Researcher: The target is a PD-(D/E)XK motif protein from Faecalibaculum rodentium.

Target sequence: MTDPETLLNELYGTSPEKARPWKACDNQDFMLVRADKNTYGFAVPVSEDVSINETFASCRIYDARISEGKESRTAPKYVALTCSRPELLRQFAALAASFLAPKNRKLIFENPLAWWKDWIMLTGNTMWVKEPASVIAELLALKELQKQRLHPHWGGSGKKIHDIECDAGDLEVKSTLSHSASIITIHGEFQLTDSRPLELAFYRLEQSSDGHSINSLTEELVKTGYDRNSLIDELNKLGYEQGSSIMNQTYRLLERKFYPVNASFPVITPSSFKNGTIPEHISHICYDVNLSGLESRDKCFA

Starting minibinder: SKSKTYDVKIKELNDKRVEVIFEDKPNIKAIVHKALLQKVKDEGLPMPVPAFDEKSGKYILGLISYDEKEKKYKLELPE

Predicted starting complex, target first:
């Protein structure tokens, strides 16, 4: 069998065909994929029961029904593995070699997600779920609530969508590295909704040789009685491994403000739409809020 | 464009995971399971790994290998 890197180099030398992005490969049961100028890969047969659509590190794995080089609703099902960056061709070819390997074919036919997850597991939890400055802001907010004796819990009870729960309500934490702009991003129409009192905590930070680090804030919180194992567990879920250098990076607090999320606070919710519901074909809402000029407090839940 | 191979250092983080550190590219980091490194060494075949580029805020796909002569791990990245 010609190795995947050779096949991809030959494919890359051709023009993409938008109408027929899948190409048969002579004497093989897999197809080549050239979806556009930058997107290339392979597809193999998969069980009709499989449904998959995952993306990581510029690679994508997804199911499609393919006949005569194009998608068709009645065609047999394939799983495609593609890369969206031409400069990664050699690195992708190594992944593709595993994908196409005879020893993996049964697993990929029956459960390509398991094969994909094995690769992700071996490469670790390599993504920070939140930026370092955002983690600093959440730890600062946690410290503030603990100082007020509000018994805060970071990450919620495992079922909550807000960053911190406490006796007085919930807190959503936002931060910026901008020295002047007070613009925050809301991800989703439900991020700022709750049956409990809800406040938004805004932290302006700058990277500095003086200031707070994840490690220093963790020690301060533990000294005031916060459970160490709970902090470590949450940091691990966010992608921060103990001993990593980023946990000693320091940030200076420039500004801290709290905004009650009440009827006067600008939000997009289902009630913002005609008939009180979000149109069915809208799958994601993301928007910015300019906090400048909004009513704020120096102390949360005051 | 072509790929370039870099020497890396392995920093143990815990009983399961290590940090792969680039002296020539301090903004690029990877955290991998020790089992991946052992597999690369034992099988003598390079493995693809996502490496995080702090400047771009994106993952890039690298290729980790073990050089038997130098007894060192190396990471190949696109230029």
């Amino acid at each position: 069998m010609t190795d995947p890197e050779t096949l991809l180099n030959e494919l890359y030398g051709t023009s993409p065909e938008k109408a027929r992005p899948w190409k048969a490969c002579d004497n093989q049961d897999f197809m080549l994929v050239r979806a556009d100028k930058n997107t290339y890969g392979f597809a193999v047969p998969v069980s009709e029961d499989v449904s998959i659509n995952e993306t990581f590190a510029s690679c994508r794995i997804y199911d499609a029904r393919i006949s005569e080089g194009k998608e068709s609703r009645t065609a047999p099902k394939y799983v495609a593995l593609t890369c969206s960056r031409p400069e990664l061709l050699r690195q992708f070819a190594a992944l593709a070699a595993s994908f196409l390997a005879p020893k993996n074919r049964k697993l990929i036919f029956e459960n390509p997600l398991a094969w994909w997850k094995d690769w992700i597991m071996l490469t670790g939890n390599t993504m920070w779920v939140k930026e370092p400055a955002s983690v600093i802001a959440e730890l600062l907010a946690l410290k503030e609530l603990q100082k007020q004796r509000l018994h805060p819990h970071w990450g919620g009870s495992g079922k909550k969508i807000h960053d911190i729960e406490c006796d007085a309500g919930d807190l959503e934490v936002k931060s910026t590295l901008s020295h002047s702009a007070s613009i925050i991003t809301i991800h989703g129409e439900f991020q700022l909704t709750d049956s409990r009192p809800l406040e938004l905590a805004f932290y302006r930070l700058e990277q500095s040789s003086d200031g707070h680090s994840i490690n220093s804030l963790t020690e301060e919180l533990v000294k005031t009685g916060y459970d160490r194992n709970s902090l470590i567990d949450e940091l691990n879920k966010l992608g921060y491994e103990q001993g990593s250098s980023i946990m000693n990076q320091t940030y200076r607090l420039l500004e801290r403000k709290f905004y009650p999320v009440n009827a006067s606070f600008p939000v997009i919710t289902p009630s913002s739409f005609k008939n009180g519901t979000i149109p069915e074909h809208i799958s994601h809402i993301c928007y910015d809020v300019n906090l400048s000029g909004l009513e704020s407090r120096d102390k949360c839940f005051a | 464009s072509k790929s370039k191979t870099y020497d890396v250092k392995i920093k143990e983080l815990n009983d399961k995971r290590v940090e792969v550190i680039f002296e020539d590219k301090p903004n690029i980091k990877a955290i991998v399971h020790k089992a991946l490194l052992q597999k690369v060494k034992d099988e003598g075949l390079p493995m693809p790994v996502p490496a995080f580029d702090e400047k771009s805020g994106k993952y890039i796909l690298g290729l980790i290998s073990y050089d038997e002569k130098e007894k060192k791990y190396k990471l190949e990245l696109p230029e």

Modeller: All structures and binding outcomes here are computed, not measured.

Researcher: Is binding stronger or weaker with P48A, in the binder's fifth strand?

Modeller: Stronger, by prediction. Like proline, alanine touches target Leu95 and hydrogen-bonds through its backbone to Trp119, though it gives up Ala94. Binder Leu36 now reaches target Thr123, and binder Leu61 reaches target Phe92, so removing the rigid ring may let other side chains settle in. This mutant becomes the baseline.

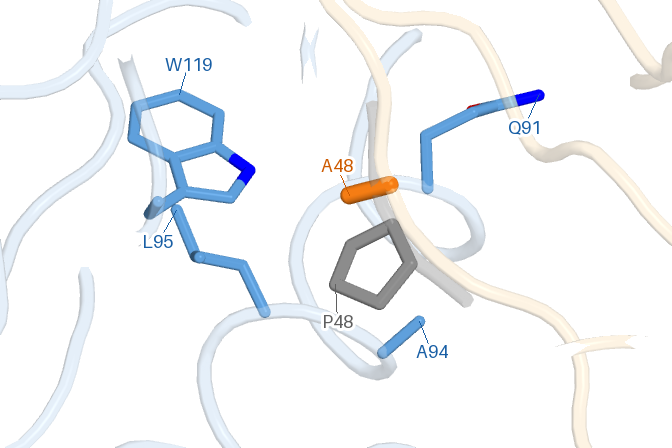
P48A, with the old side chain gray, the new one orange, and target Gln91, Ala94, Leu95 and Trp119 blue. Here and below, any dashes link polar atoms that lie close in one sampled model; some don't hold up in repeat predictions, and the text doesn't count them.

Researcher: Say we put K55Y in a loop and L61F in strand six. Gain, loss or no real change?

Modeller: A large predicted loss, with no reliable bound arrangement. In the baseline, binder Lys55 only grazes target Gln207, while binder Leu61 nestles among target Cys59, Leu88, Gln91, Phe92 and Trp119. Phenylalanine may overfill that space, but the two edits cannot be separated.

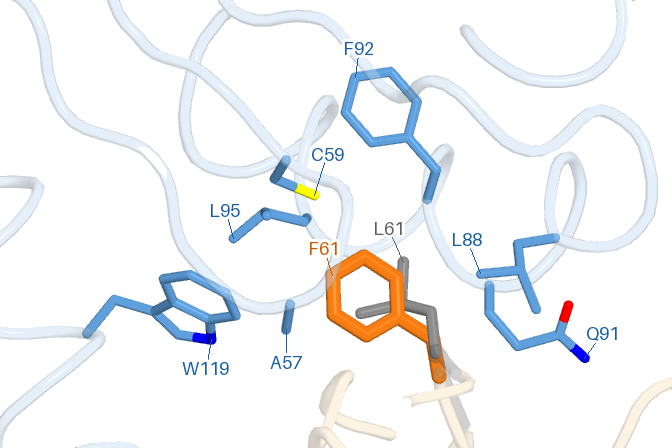
L61F among target Leu88, Gln91, Phe92 and Trp119.

Researcher: Does a mutant with I31F in strand four and P78E in strand seven gain or lose affinity?

Modeller: It is predicted to lose a great deal, and its placement is uncertain. Binder Ile31 lies at the fringe of target Thr123, Gly124, Asn125 and Ser244, and binder Pro78 rests on target Glu87 and Leu88. The aromatic ring might crowd its neighbours, or the new glutamate might repel Glu87.

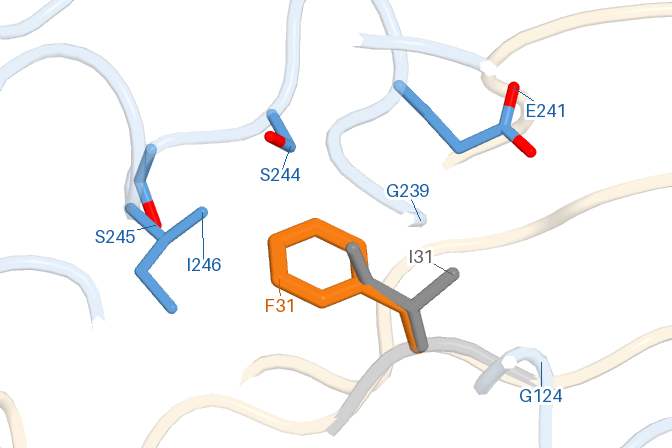
I31F laid onto the baseline pose, near target Gly124, Glu241 and Ser244.

Researcher: Verdict on K55D in the loop, with G57E in strand six?

Modeller: Detrimental, as modelled. Binder Lys55 and Gly57 brush target Gln207 and Glu131 respectively, and neither replacement keeps a lasting contact. Extra negative charge near Glu131 could be unfavourable, as could losing glycine's flexibility, but such faint contacts settle little.

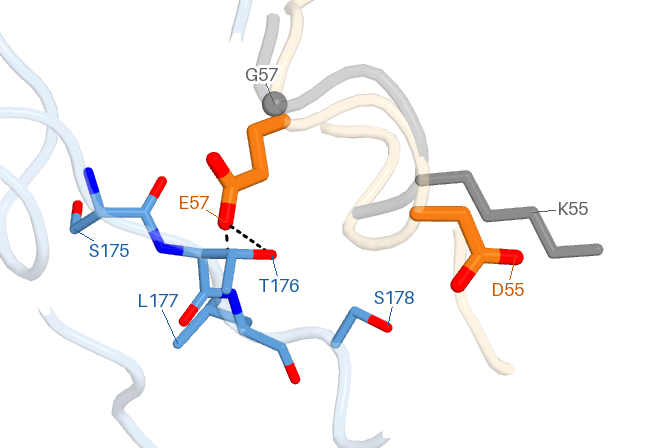
G57E and K55D near target Ser175, Thr176, Leu177 and Ser178, with the old binder laid onto the new pose.

Researcher: If K58E and L63I were made, both in strand six, would binding suffer?

Modeller: No, it is expected to hold steady. Binder Lys58 has no regular partner, whereas Glu58 forms a salt bridge with target Arg85. Isoleucine keeps leucine's contact with target Arg90 and adds Gln91 and Ala94. The extra contacts bring no clear benefit, so neither edit is kept.

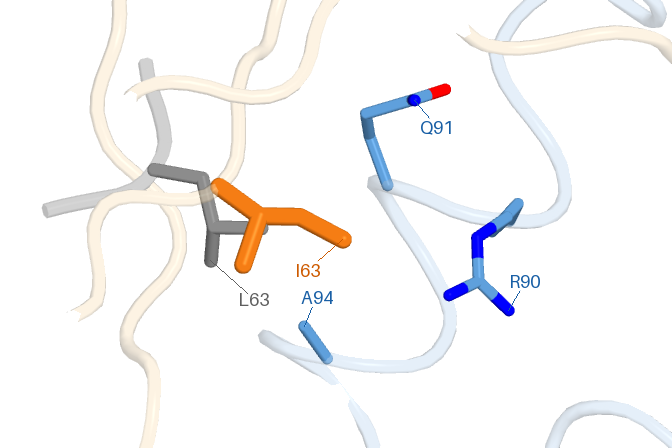
L63I beside target Arg90, Gln91 and Ala94.

Researcher: Stronger or weaker with E19Y, in strand three?

Modeller: Neither; predicted binding is about equal. Tyrosine loses glutamate's hydrogen bond to target Ser245, and binder His33 loses its backbone bond to target Leu122. Meanwhile binder Arg17 pairs with target Glu131, and binder Ile31 and Val32 engage target Thr126. These changes may cancel out, and the baseline stays.

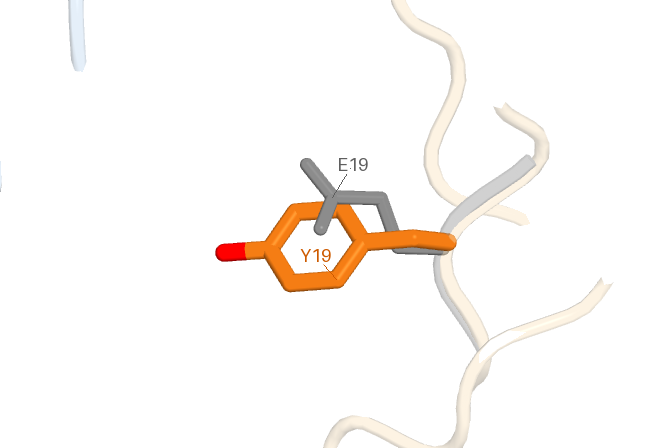
E19Y, with the old binder laid onto the new pose and no target residue close enough to draw.

Researcher: Suppose we introduce S3N in the first strand. Gain, loss or no real change?

Modeller: A predicted gain. Serine and asparagine both hydrogen-bond to target Gln91, but now the backbone of binder Leu61 bonds to it too, while Leu61 lets go of target Phe92. The longer amide side chain may hold Gln91 in a more useful position. S3N joins P48A in the baseline.

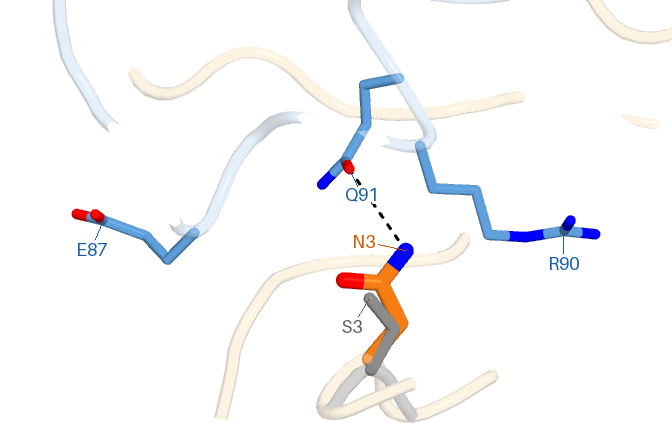
S3N near target Glu87, Arg90 and Gln91, with the old binder laid onto the new pose.

Researcher: Tell me whether A35F in the first helix, with L63G in strand six, gains or loses affinity.

Modeller: Predicted affinity falls sharply, and no convincing complex emerges. Binder Ala35 only skims target Leu122, while binder Leu63 lies against target Arg90 and Gln91. Glycine removes that side chain and tends to destabilise strands, although the bulky phenylalanine could also be responsible.

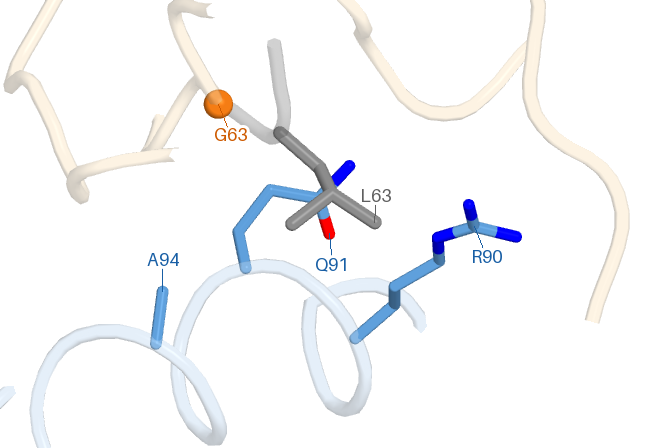
L63G beside target Arg90, Gln91 and Ala94.

Researcher: Your verdict on L61R alone, in strand six?

Modeller: Strongly detrimental in the prediction, which cannot place the binder with confidence. The leucine sits against target Leu88, Gln91 and Trp119, and arginine would probably bury a charge in this largely hydrophobic spot. Together with the earlier mutant containing L61F, this suggests little tolerance for larger side chains.

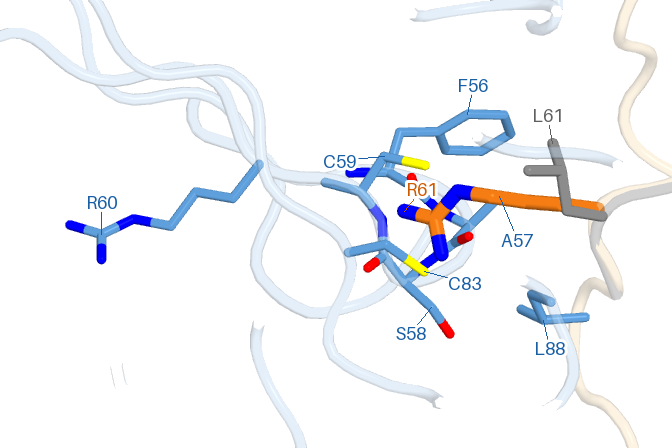
L61R laid onto the baseline pose, near target Phe56, Cys59 and Leu88.

Researcher: Would binding suffer with P50W, in strand five?

Modeller: Yes, modelled binding suffers badly. Proline fits against target Phe56, Ala57, Trp119 and Thr123. Tryptophan finds new contacts, including hydrogen bonds to Thr123, but leaves Trp119. The binder shifts, and its Ala48 loses the backbone bond to target Trp119. The large ring seems to push the binder out of its seat.

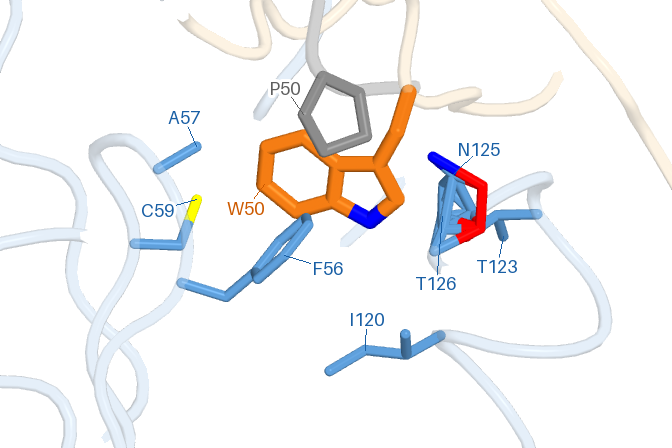
P50W among target Phe56, Ala57, Cys59 and Thr123.

Researcher: Which word fits binding with N3M in strand one plus P46I in a loop: stronger or weaker?

Modeller: Weaker by far, as computed, with no dependable binding geometry. Methionine cannot reproduce the amide hydrogen bond from binder Asn3 to target Gln91. Binder Pro46 scarcely meets target Ala94, but it may shape its loop, so either edit could matter.

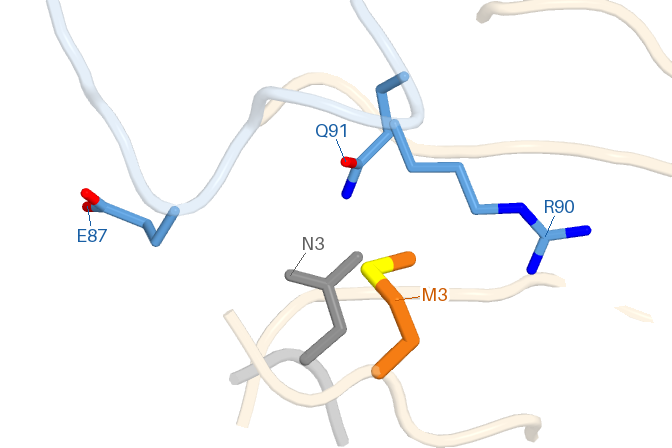
N3M near target Glu87, Arg90 and Gln91.

Researcher: Say we build E76K into strand seven. Gain, loss or no real change?

Modeller: A predicted loss. Binder Glu76 forms a salt bridge with target Arg90; lysine still touches that arginine but sets positive charge against positive charge. The binder moves, and its Leu61 regains target Phe92 while losing the backbone bond to Gln91. Swapping attraction for repulsion is the likely cause.

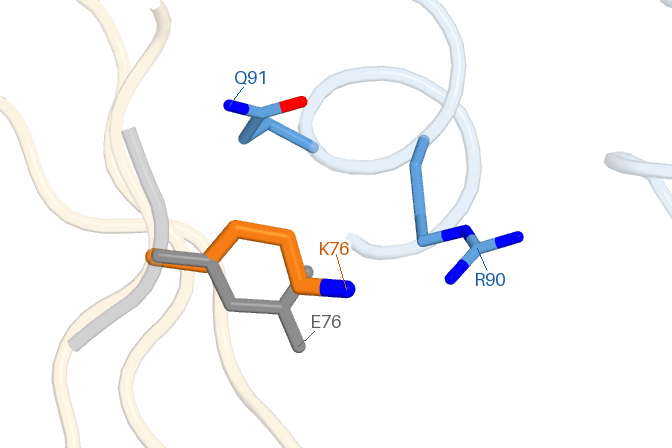
E76K near target Arg90 and Gln91, with the old binder laid onto the new pose.

Researcher: Does A35L, in the first helix, gain or lose affinity?

Modeller: Neither; computed affinity is about unchanged. Leucine, like alanine, only grazes target Leu122, so this position seems too peripheral for the added bulk to help. Some contacts change elsewhere, with binder Ser1 reaching target Glu87 and binder Tyr59 leaving target Met127 and Glu241. The edit is not carried forward.

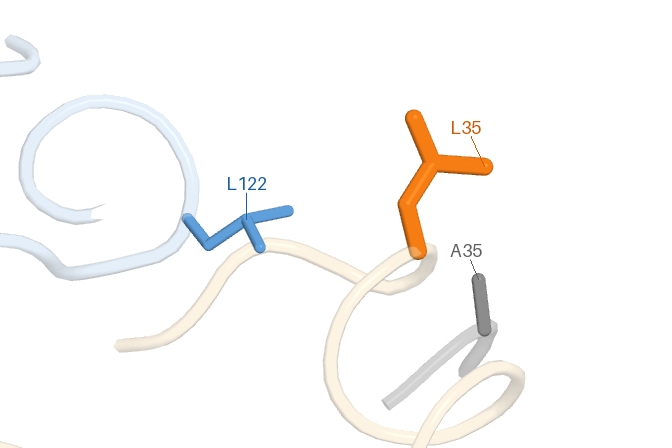
A35L beside target Leu122.

Researcher: If we made L36F in that helix and M47Q in strand five, would binding suffer?

Modeller: No, it is predicted to improve. Phenylalanine meets target Leu122 and Thr123 as leucine does, perhaps covering them more fully. Glutamine lightly touches target Ala94, where methionine has no stable contact. Binder Tyr59 also gains a hydrogen bond to target Thr126, and binder Ile60 and Leu61 pick up target Leu88 and Phe92 respectively. Neither edit can be credited alone, and both enter the baseline.

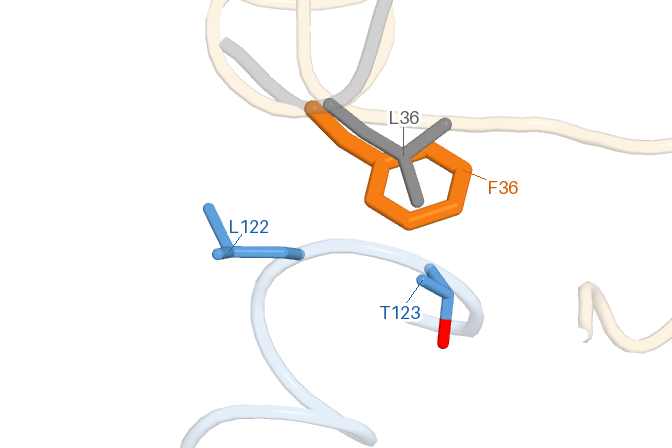
L36F against target Leu122 and Thr123, with the old binder laid onto the new pose.

Researcher: Verdict on Y59M, in strand six?

Modeller: Detrimental to predicted binding. Methionine still touches target Phe56 and Ala57, but loses tyrosine's packing and hydrogen bond with Thr126. Binder Ile60 also parts from target Leu88. Tyrosine probably suits this site because it offers both a broad ring and a polar tip.

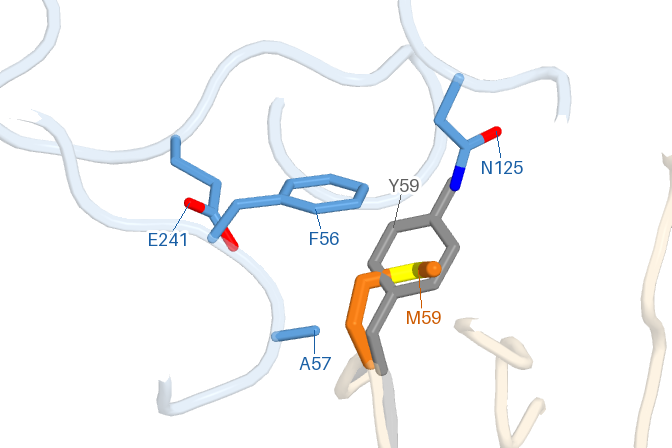
Y59M near target Phe56, Ala57 and Asn125, with the old binder laid onto the new pose.

Researcher: Which design comes out best overall?

Modeller: The one carrying S3N, L36F, M47Q and P48A. Its predicted binding is far better than the starting design's, and its interface is modelled with confidence.

Final sequence: SKNKTYDVKIKELNDKRVEVIFEDKPNIKAIVHKAFLQKVKDEGLPQAVPAFDEKSGKYILGLISYDEKEKKYKLELPE

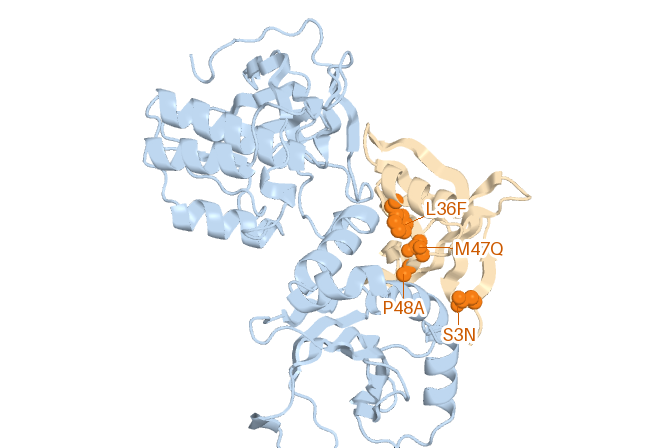
The final complex, with the target pale blue, the binder pale orange and the side chains changed from the start as orange spheres.

Researcher: What does this target want from a binder?

Modeller: The predictions favour compact nonpolar side chains at the centre, with binder Ala48, Pro50 and Leu61 covering the target patch of Phe56, Leu88, Phe92, Leu95 and Trp119. Beside it, target Leu122 and Thr123 take a hydrophobic residue at binder position 36, with phenylalanine favoured when accompanied by Gln47. Either leucine or, alongside K58E, isoleucine serves at binder position 63.

Around that centre they favour matched polar partners: binder Asn3 for target Gln91, binder Tyr59 for target Thr126, and acidic binder Glu76 for target Arg90.

On the binder, they argue against a large ring at 50, arginine at 61, positive charge at 76 and methionine at 59. Phenylalanine at 61, glycine at 63 and glutamate at 78 are suspect too, though each appears only with another edit. Added contacts alone do not ensure better predicted binding, especially when they come at the cost of the fit around target Trp119.